The target was a glutaredoxin family protein from Mycobacteriales.

Target sequence: MPEITVYGRPGCGQCLATTQHLTRRGVPHAYVDVSADPAGVEVVTSLGYQALPVVVAGDVHWSGYRHTRLQRLAEIHATCPDLAVLEPAAIDYLAGDPDA

Starting antibody Fv, numbered sequentially along each chain: VH: DVQLQESGPSLVKPSQTLSLTCSVTGDSIEYQHWSWIRKFPGNRLEYMGYVQFDGKTHYNPSLKSRISITRDTSKNQYYLDLNSVTTEDTATYYCANDALDYWGQGTLVTVSA VL: DIVLTQSPATLSVTPGNSVSLSCRASQSLYHSLHWYQQKSHESPRLLIKFAKVLHSGIPSRFSGSGSGTDFTLSINSVETEDFGMYFCQQSYTTNWTFGGGTKLEIK

Computed backbone of the complex, before any changes:
């Protein structure tokens, strides 16, 4: 499982909901407060996002609270915990959005 | 140590609204998703839907015109309203968390004239 | 909707023997299949998540296998406390569904 990073800010309800979802599912992640970390702002903007939270899991990333993507991330973590890089099938699954 | 408890009437007349409350202790409902599930006579389980932290909902399409799930974070409670019930809505109703690993004890609701 | 077909409907077993319960999905689920036990007058209890991951606090005699469309719950050396209903549930789509259940009963 690649390192998972959540970029957020104080007062962001979607950011808190995202980190609490991952924590409840036992998914390790780093949290970066972009209001206190200029390098975090650079990551978010270089990925093309203007809104928080931003979640980065290897080659897959998104913005906003994405319930289905968080559930799928927990599934991949639980079934493939030893992989440092997501397999192509896991990337396609994680990036999918059945409600889009 | 999360605990959920359903409460509400055990008997509802056809065409009325079935209204249930889930009281949650041991955790805050503010930043989580909360579900309703029912079990019919004959052991058939049906997922009814959920309410998310910001009040958005997802409902089973078979119930979408009749169901409403709401929450009150100040009371740490969330609610089920099922409109226009028939005898086919007789079931044991459960509240549960997002992962469906914490369930209430269930409450039997009978719909009968 | 994704249909989950559980078989057999009823399984009679003498304590100490091992059993396997089947859940088949109408489409591929990746690993998004979960197993629950429900005893009389109790709420469902999560046993296995994501096809094969044992839930915290569940005895190791329970195990799950399969992926895609065919999933199996195995109970190695059934104990008297294991009798009851067993359900599979899918979370692959947003419209979650349950299987019809398998009743495990004493022979």

All structures were computed, and every effect on binding was inferred from those models rather than measured.

## Step 1: heavy A99D

Heavy A99, in CDR-H3, only grazed target R25. Replacing it with aspartate was predicted to be beneficial, and this design became the current lead. D99 formed a salt bridge with R25, so charge pairing probably explained the gain. Nearby, heavy D27 gained a salt bridge to target R24, while heavy Y31 lost its backbone hydrogen bond to that arginine.

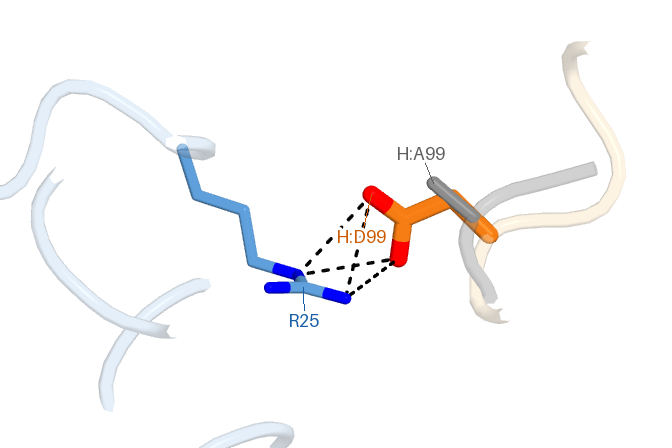
Heavy A99D beside target R25, with the old side chain gray, the new one orange and target residues blue. These views use one predicted model apiece and draw its polar contacts as dashes; the text counts only contacts that most of the models share.

## Step 2: heavy F53M+D99S, light F50L+Y92R

Heavy F53 packed against target Q14, A17 and Y65, and heavy D99 paired with R25. Light F50 lay on target A74, E75 and A78, while light Y92 touched R72 and Y93. The combination was predicted to be strongly deleterious and was dropped. No reliable binding arrangement emerged. Removing aromatic rings and an acid together may have cost too much, but no single edit could be blamed.

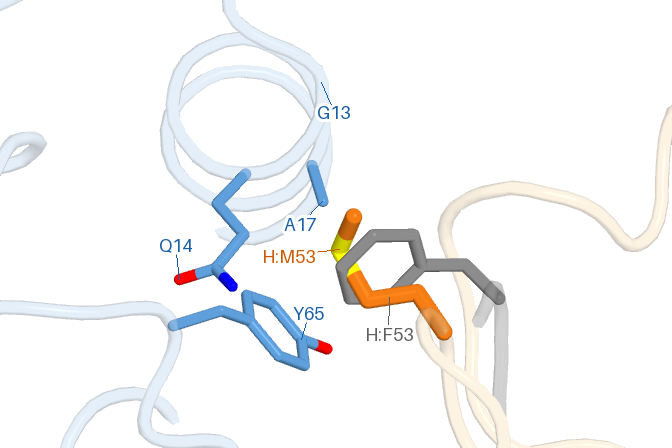
Heavy F53M with target G13, Q14, A17 and Y65.

## Step 3: heavy F53R

Heavy F53, the CDR-H2 ring resting on target Q14, A17 and Y65, was changed alone. The prediction was strongly deleterious, so phenylalanine stayed. R53 found no stable partner, heavy Y31 slipped off target G13 and L16, and heavy D27 lost its salt bridge. A flexible, charged chain apparently could not replace a flat ring on this uncharged patch.

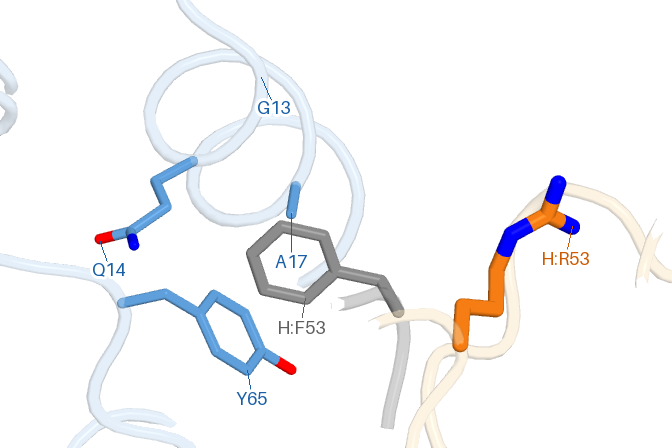
Heavy F53R with target G13, Q14, A17 and Y65.

## Step 4: heavy H33D

Heavy H33, in CDR-H1, hydrogen-bonded to target Y65 and packed against Y65 and H67. Aspartate here was predicted to be beneficial and entered the current lead. D33 kept those contacts, while heavy Y50 gained packing and a hydrogen bond with target H67, and heavy Q52 settled against Y65. The smaller side chain may have let these neighbors approach.

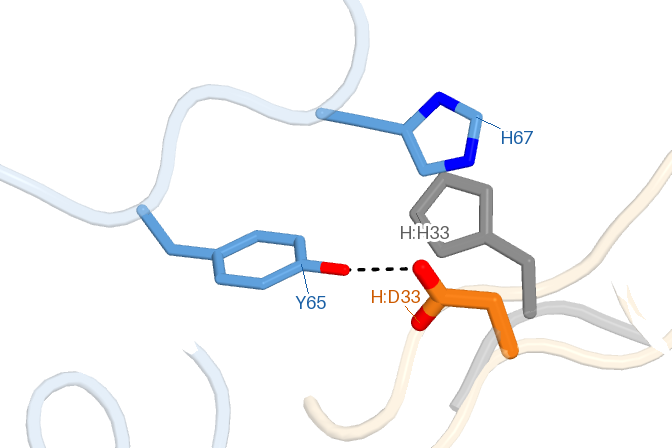
Heavy H33D with target Y65 and H67.

## Step 5: heavy Y31F

Heavy Y31, in CDR-H1, covered target G13, L16 and A17. Removing its hydroxyl was predicted to be neutral, and the edit was not kept. F31 covered the same residues, suggesting that the ring did the work against this helix.

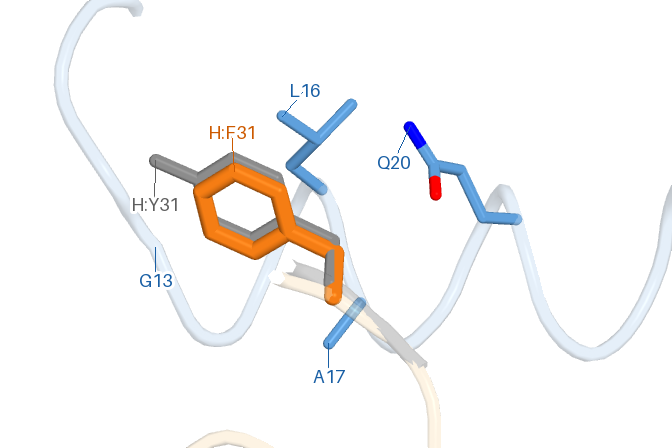
Heavy Y31F with target G13, L16, A17 and Q20.

## Step 6: light F50T+Y92W+T94N+W96M

Light F50, in CDR-L2, packed on target A74, E75 and A78. In CDR-L3, Y92 contacted target R72 and Y93, T94 brushed T68 and D99, and W96 lay against Q71. Together the edits were predicted to be neutral, leaving the current lead unchanged.

T50 touched target E75 and T79, W92 traded Y93 for P98, N94 made a backbone hydrogen bond to D99, and M96 retained little contact. Light Y30 moved from target E75 onto I76, A89 and A90, and light H31 lost E75. These gains and losses may have cancelled.

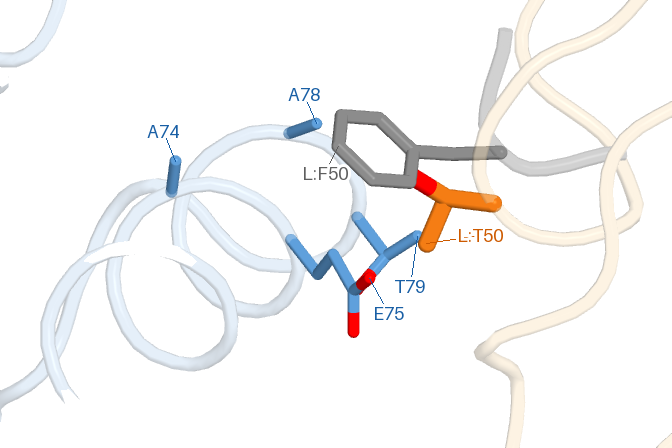
Light F50T with target A74, E75, A78 and T79.

## Step 7: light T94K

Light T94 made only glancing contact with target T68 and D99. Lysine gave a neutral prediction and was not adopted. K94 packed on D99 without forming a salt bridge, perhaps because this acid near the target's C-terminus was too mobile to hold one.

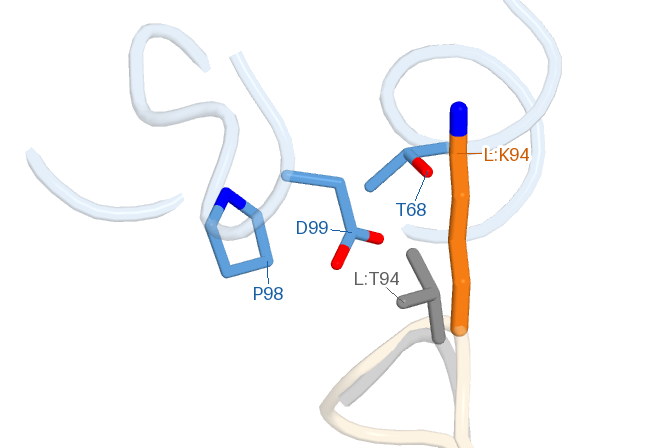
Light T94K with target T68, P98 and D99.

## Step 8: heavy Q32E+D33A+D54E, light W96R

Heavy Q32, in CDR-H1, packed on and hydrogen-bonded to target R24, and heavy D33 contacted Y65 and H67. Heavy D54 had no consistent partner, and light W96 rested on target Q71. This set was predicted to be beneficial, and all four edits passed into the current lead.

E32 formed salt bridges with target R24 and R25. A33 gave up Y65 but still touched H67, while E54 and R96 only skimmed the target. Heavy D98 also gained a hydrogen bond to target Q71. The new charge pairing was a plausible source of the gain, though Q32E was never tested alone.

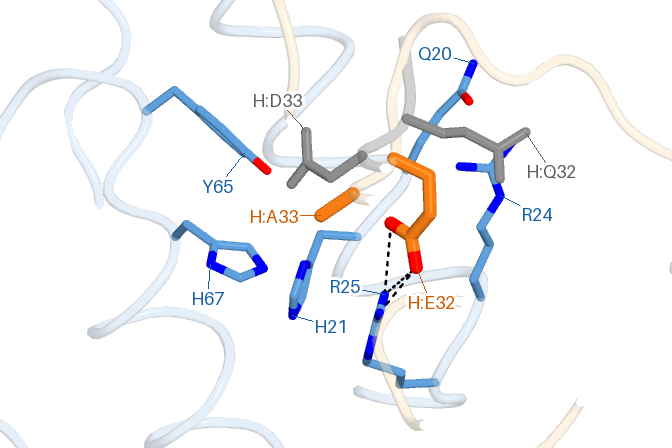
Heavy Q32E+D33A with target Q20, H21, R24, R25, Y65 and H67.

## Step 9: heavy S28Y

Heavy S28, in CDR-H1, was at the very edge of contact with target R24. The edit was predicted to be neutral, and serine remained. Y28 engaged R24 no more closely, so the added bulk probably lay outside the interface.

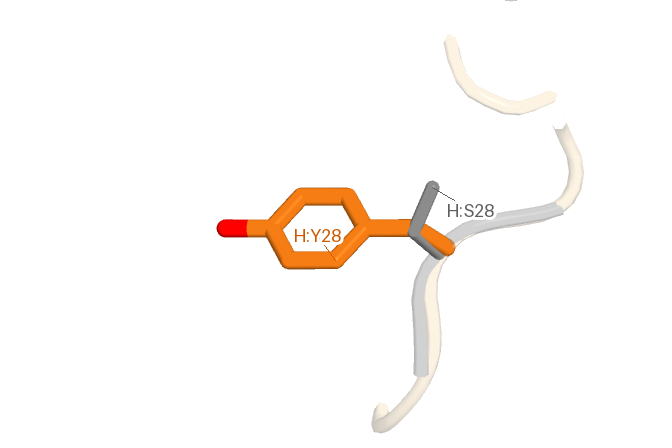
Heavy S28Y, with no target residue near enough to draw.

## Step 10: light V53K

Light V53, in CDR-L2, just reached target A78. A neutral prediction for lysine left the current lead in place. K53 packed on A78, but this small peripheral contact seemed to add little.

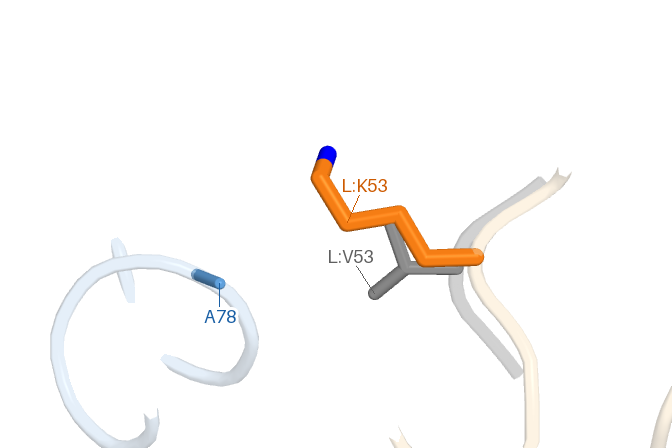
Light V53K with target A78.

## Step 11: heavy Y31R+F53E, light F50L+Y92F

Heavy Y31 and F53 together covered the target helix from G13 to Q20, with Y31 also reaching R24 and F53 reaching Y65. Light F50 lay on target E75, A78 and T79, and light Y92 met R72 and Y93. The predicted effect was strongly deleterious, and the set was discarded. The model could not place the antibody with confidence. Putting charges in place of both heavy-chain rings was a likely cause, consistent with step 3, although the light edits may have contributed.

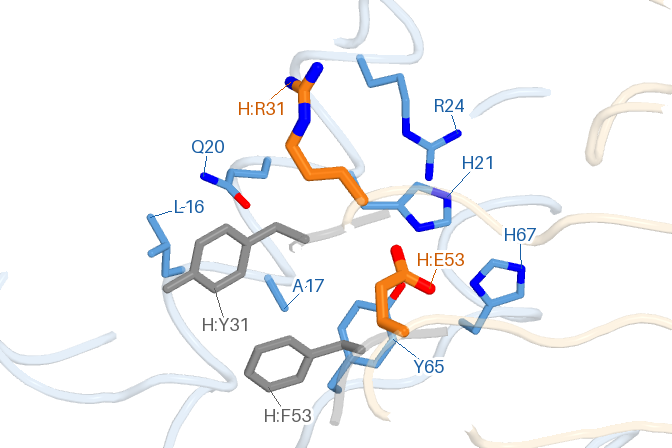
Heavy Y31R+F53E with target L16, A17, Q20, H21, R24, Y65 and H67.

## Step 12: light T94V

In the current lead, light T94 packed on target D99 and made side-chain and backbone hydrogen bonds to it. Valine was predicted to be neutral and was not retained. V94 kept only the packing, suggesting that these bonds were worth little, perhaps because water could replace them.

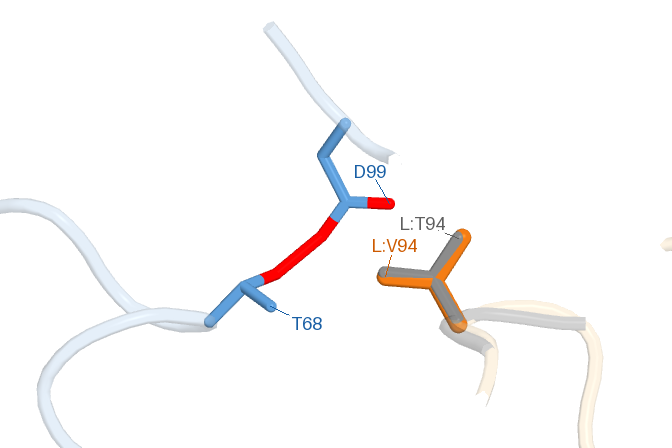
Light T94V with target T68 and D99.

## Step 13: light Y92H

Light Y92 packed on target Y93 and made a backbone hydrogen bond to R72. The prediction for histidine was neutral, so tyrosine stayed. H92 preserved both interactions, and a smaller ring appeared sufficient.

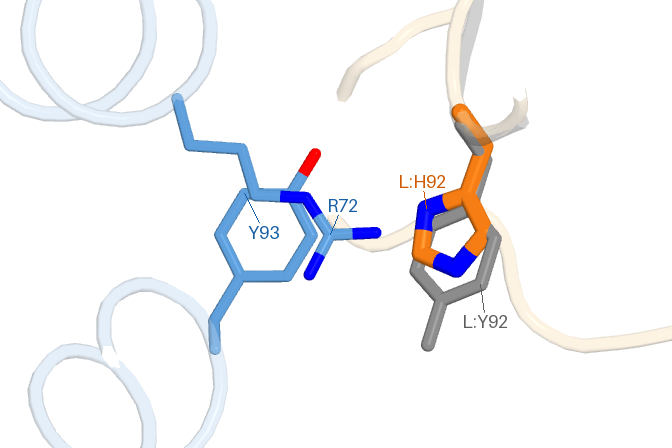
Light Y92H with target R72 and Y93.

## Step 14: light H31G

Light H31, in CDR-L1, lay against target T79 and made a backbone hydrogen bond to E75. Removing the side chain was predicted to be neutral, and the current lead stood. G31 hardly contacted E75, but light K52 picked up target T79, which may have compensated.

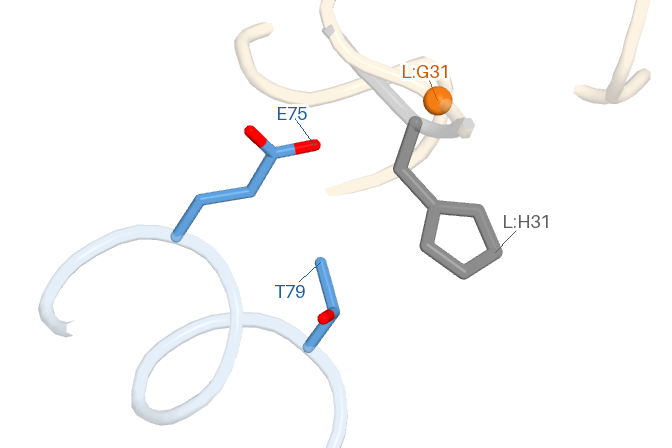
Light H31G with target E75 and T79.

## Step 15: heavy Y50W, light L29P+F50L+Y92W

Heavy Y50, in CDR-H2, packed on and hydrogen-bonded to target H67. Light L29 grazed target E75, light F50 covered E75, A78 and T79, and light Y92 contacted R72 and Y93. These edits were predicted to be deleterious and were not carried forward.

W50 still packed on H67 but lost the hydrogen bond. Heavy A33 and D98 also lost packing there, and D98 lost its bond to target Q71. In the light chain, P29 had no lasting contact, L50 lost A78, and W92 packed on R72 without the backbone bond. Disruption around H67 may have mattered, but the edits could not be separated.

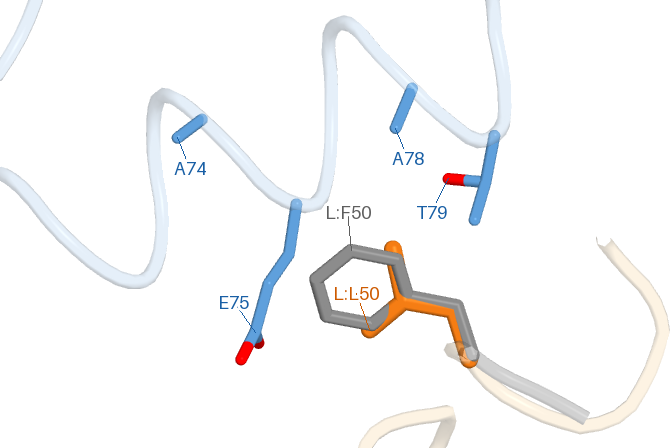
Light F50L with target A74, E75, A78 and T79.

## Step 16: light V53I

Light V53 still made only marginal contact with target A78. Isoleucine was predicted to be neutral and was not kept. I53 packed on A78, but as with lysine, extra reach at this edge seemed unimportant.

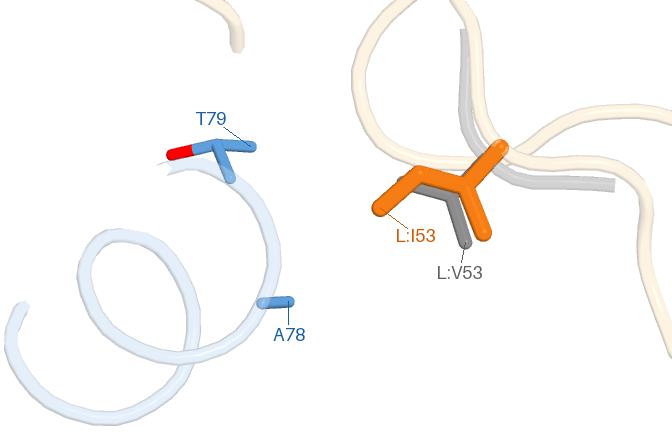
Light V53I with target A78 and T79.

## Final design and target preferences

The best design came from step 8 and carried heavy Q32E+H33A+D54E+A99D and light W96R. Its interface was modelled with confidence, and its predicted binding was far better than that of the starting antibody.

Final sequence: VH: DVQLQESGPSLVKPSQTLSLTCSVTGDSIEYEAWSWIRKFPGNRLEYMGYVQFEGKTHYNPSLKSRISITRDTSKNQYYLDLNSVTTEDTATYYCANDDLDYWGQGTLVTVSA VL: DIVLTQSPATLSVTPGNSVSLSCRASQSLYHSLHWYQQKSHESPRLLIKFAKVLHSGIPSRFSGSGSGTDFTLSINSVETEDFGMYFCQQSYTTNRTFGGGTKLEIK

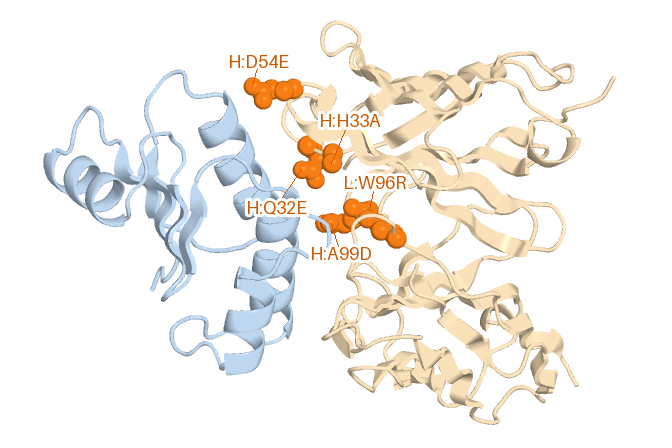
The final complex, with the target pale blue, the binder pale orange and side chains that differ from the start as orange spheres.

The predictions favored acidic side chains facing target R24 and R25, supplied by heavy D27, E32, D98 and D99. They also favored aromatic rings at heavy 31 and 53 over the target's G13–A17 stretch and Y65, with either tyrosine or phenylalanine serving at 31. Around target H67, the preferred designs combined a small residue at heavy 33 with hydrogen bonds from heavy Y50 and D98.

Light Y30, S32, F50 and Y92 held the other side, around target E75 and Y93, through aromatic packing and hydrogen bonds. Single edits at light 31, 53, 92 and 94 and at heavy 28 made little predicted difference.

The clearest thing to avoid was replacing heavy F53, since every design lacking it was predicted to be far worse. On weaker evidence from combined edits, the predictions also argued against losing the heavy D99 salt bridge, putting a charge at heavy 31, or disturbing the contacts around target H67.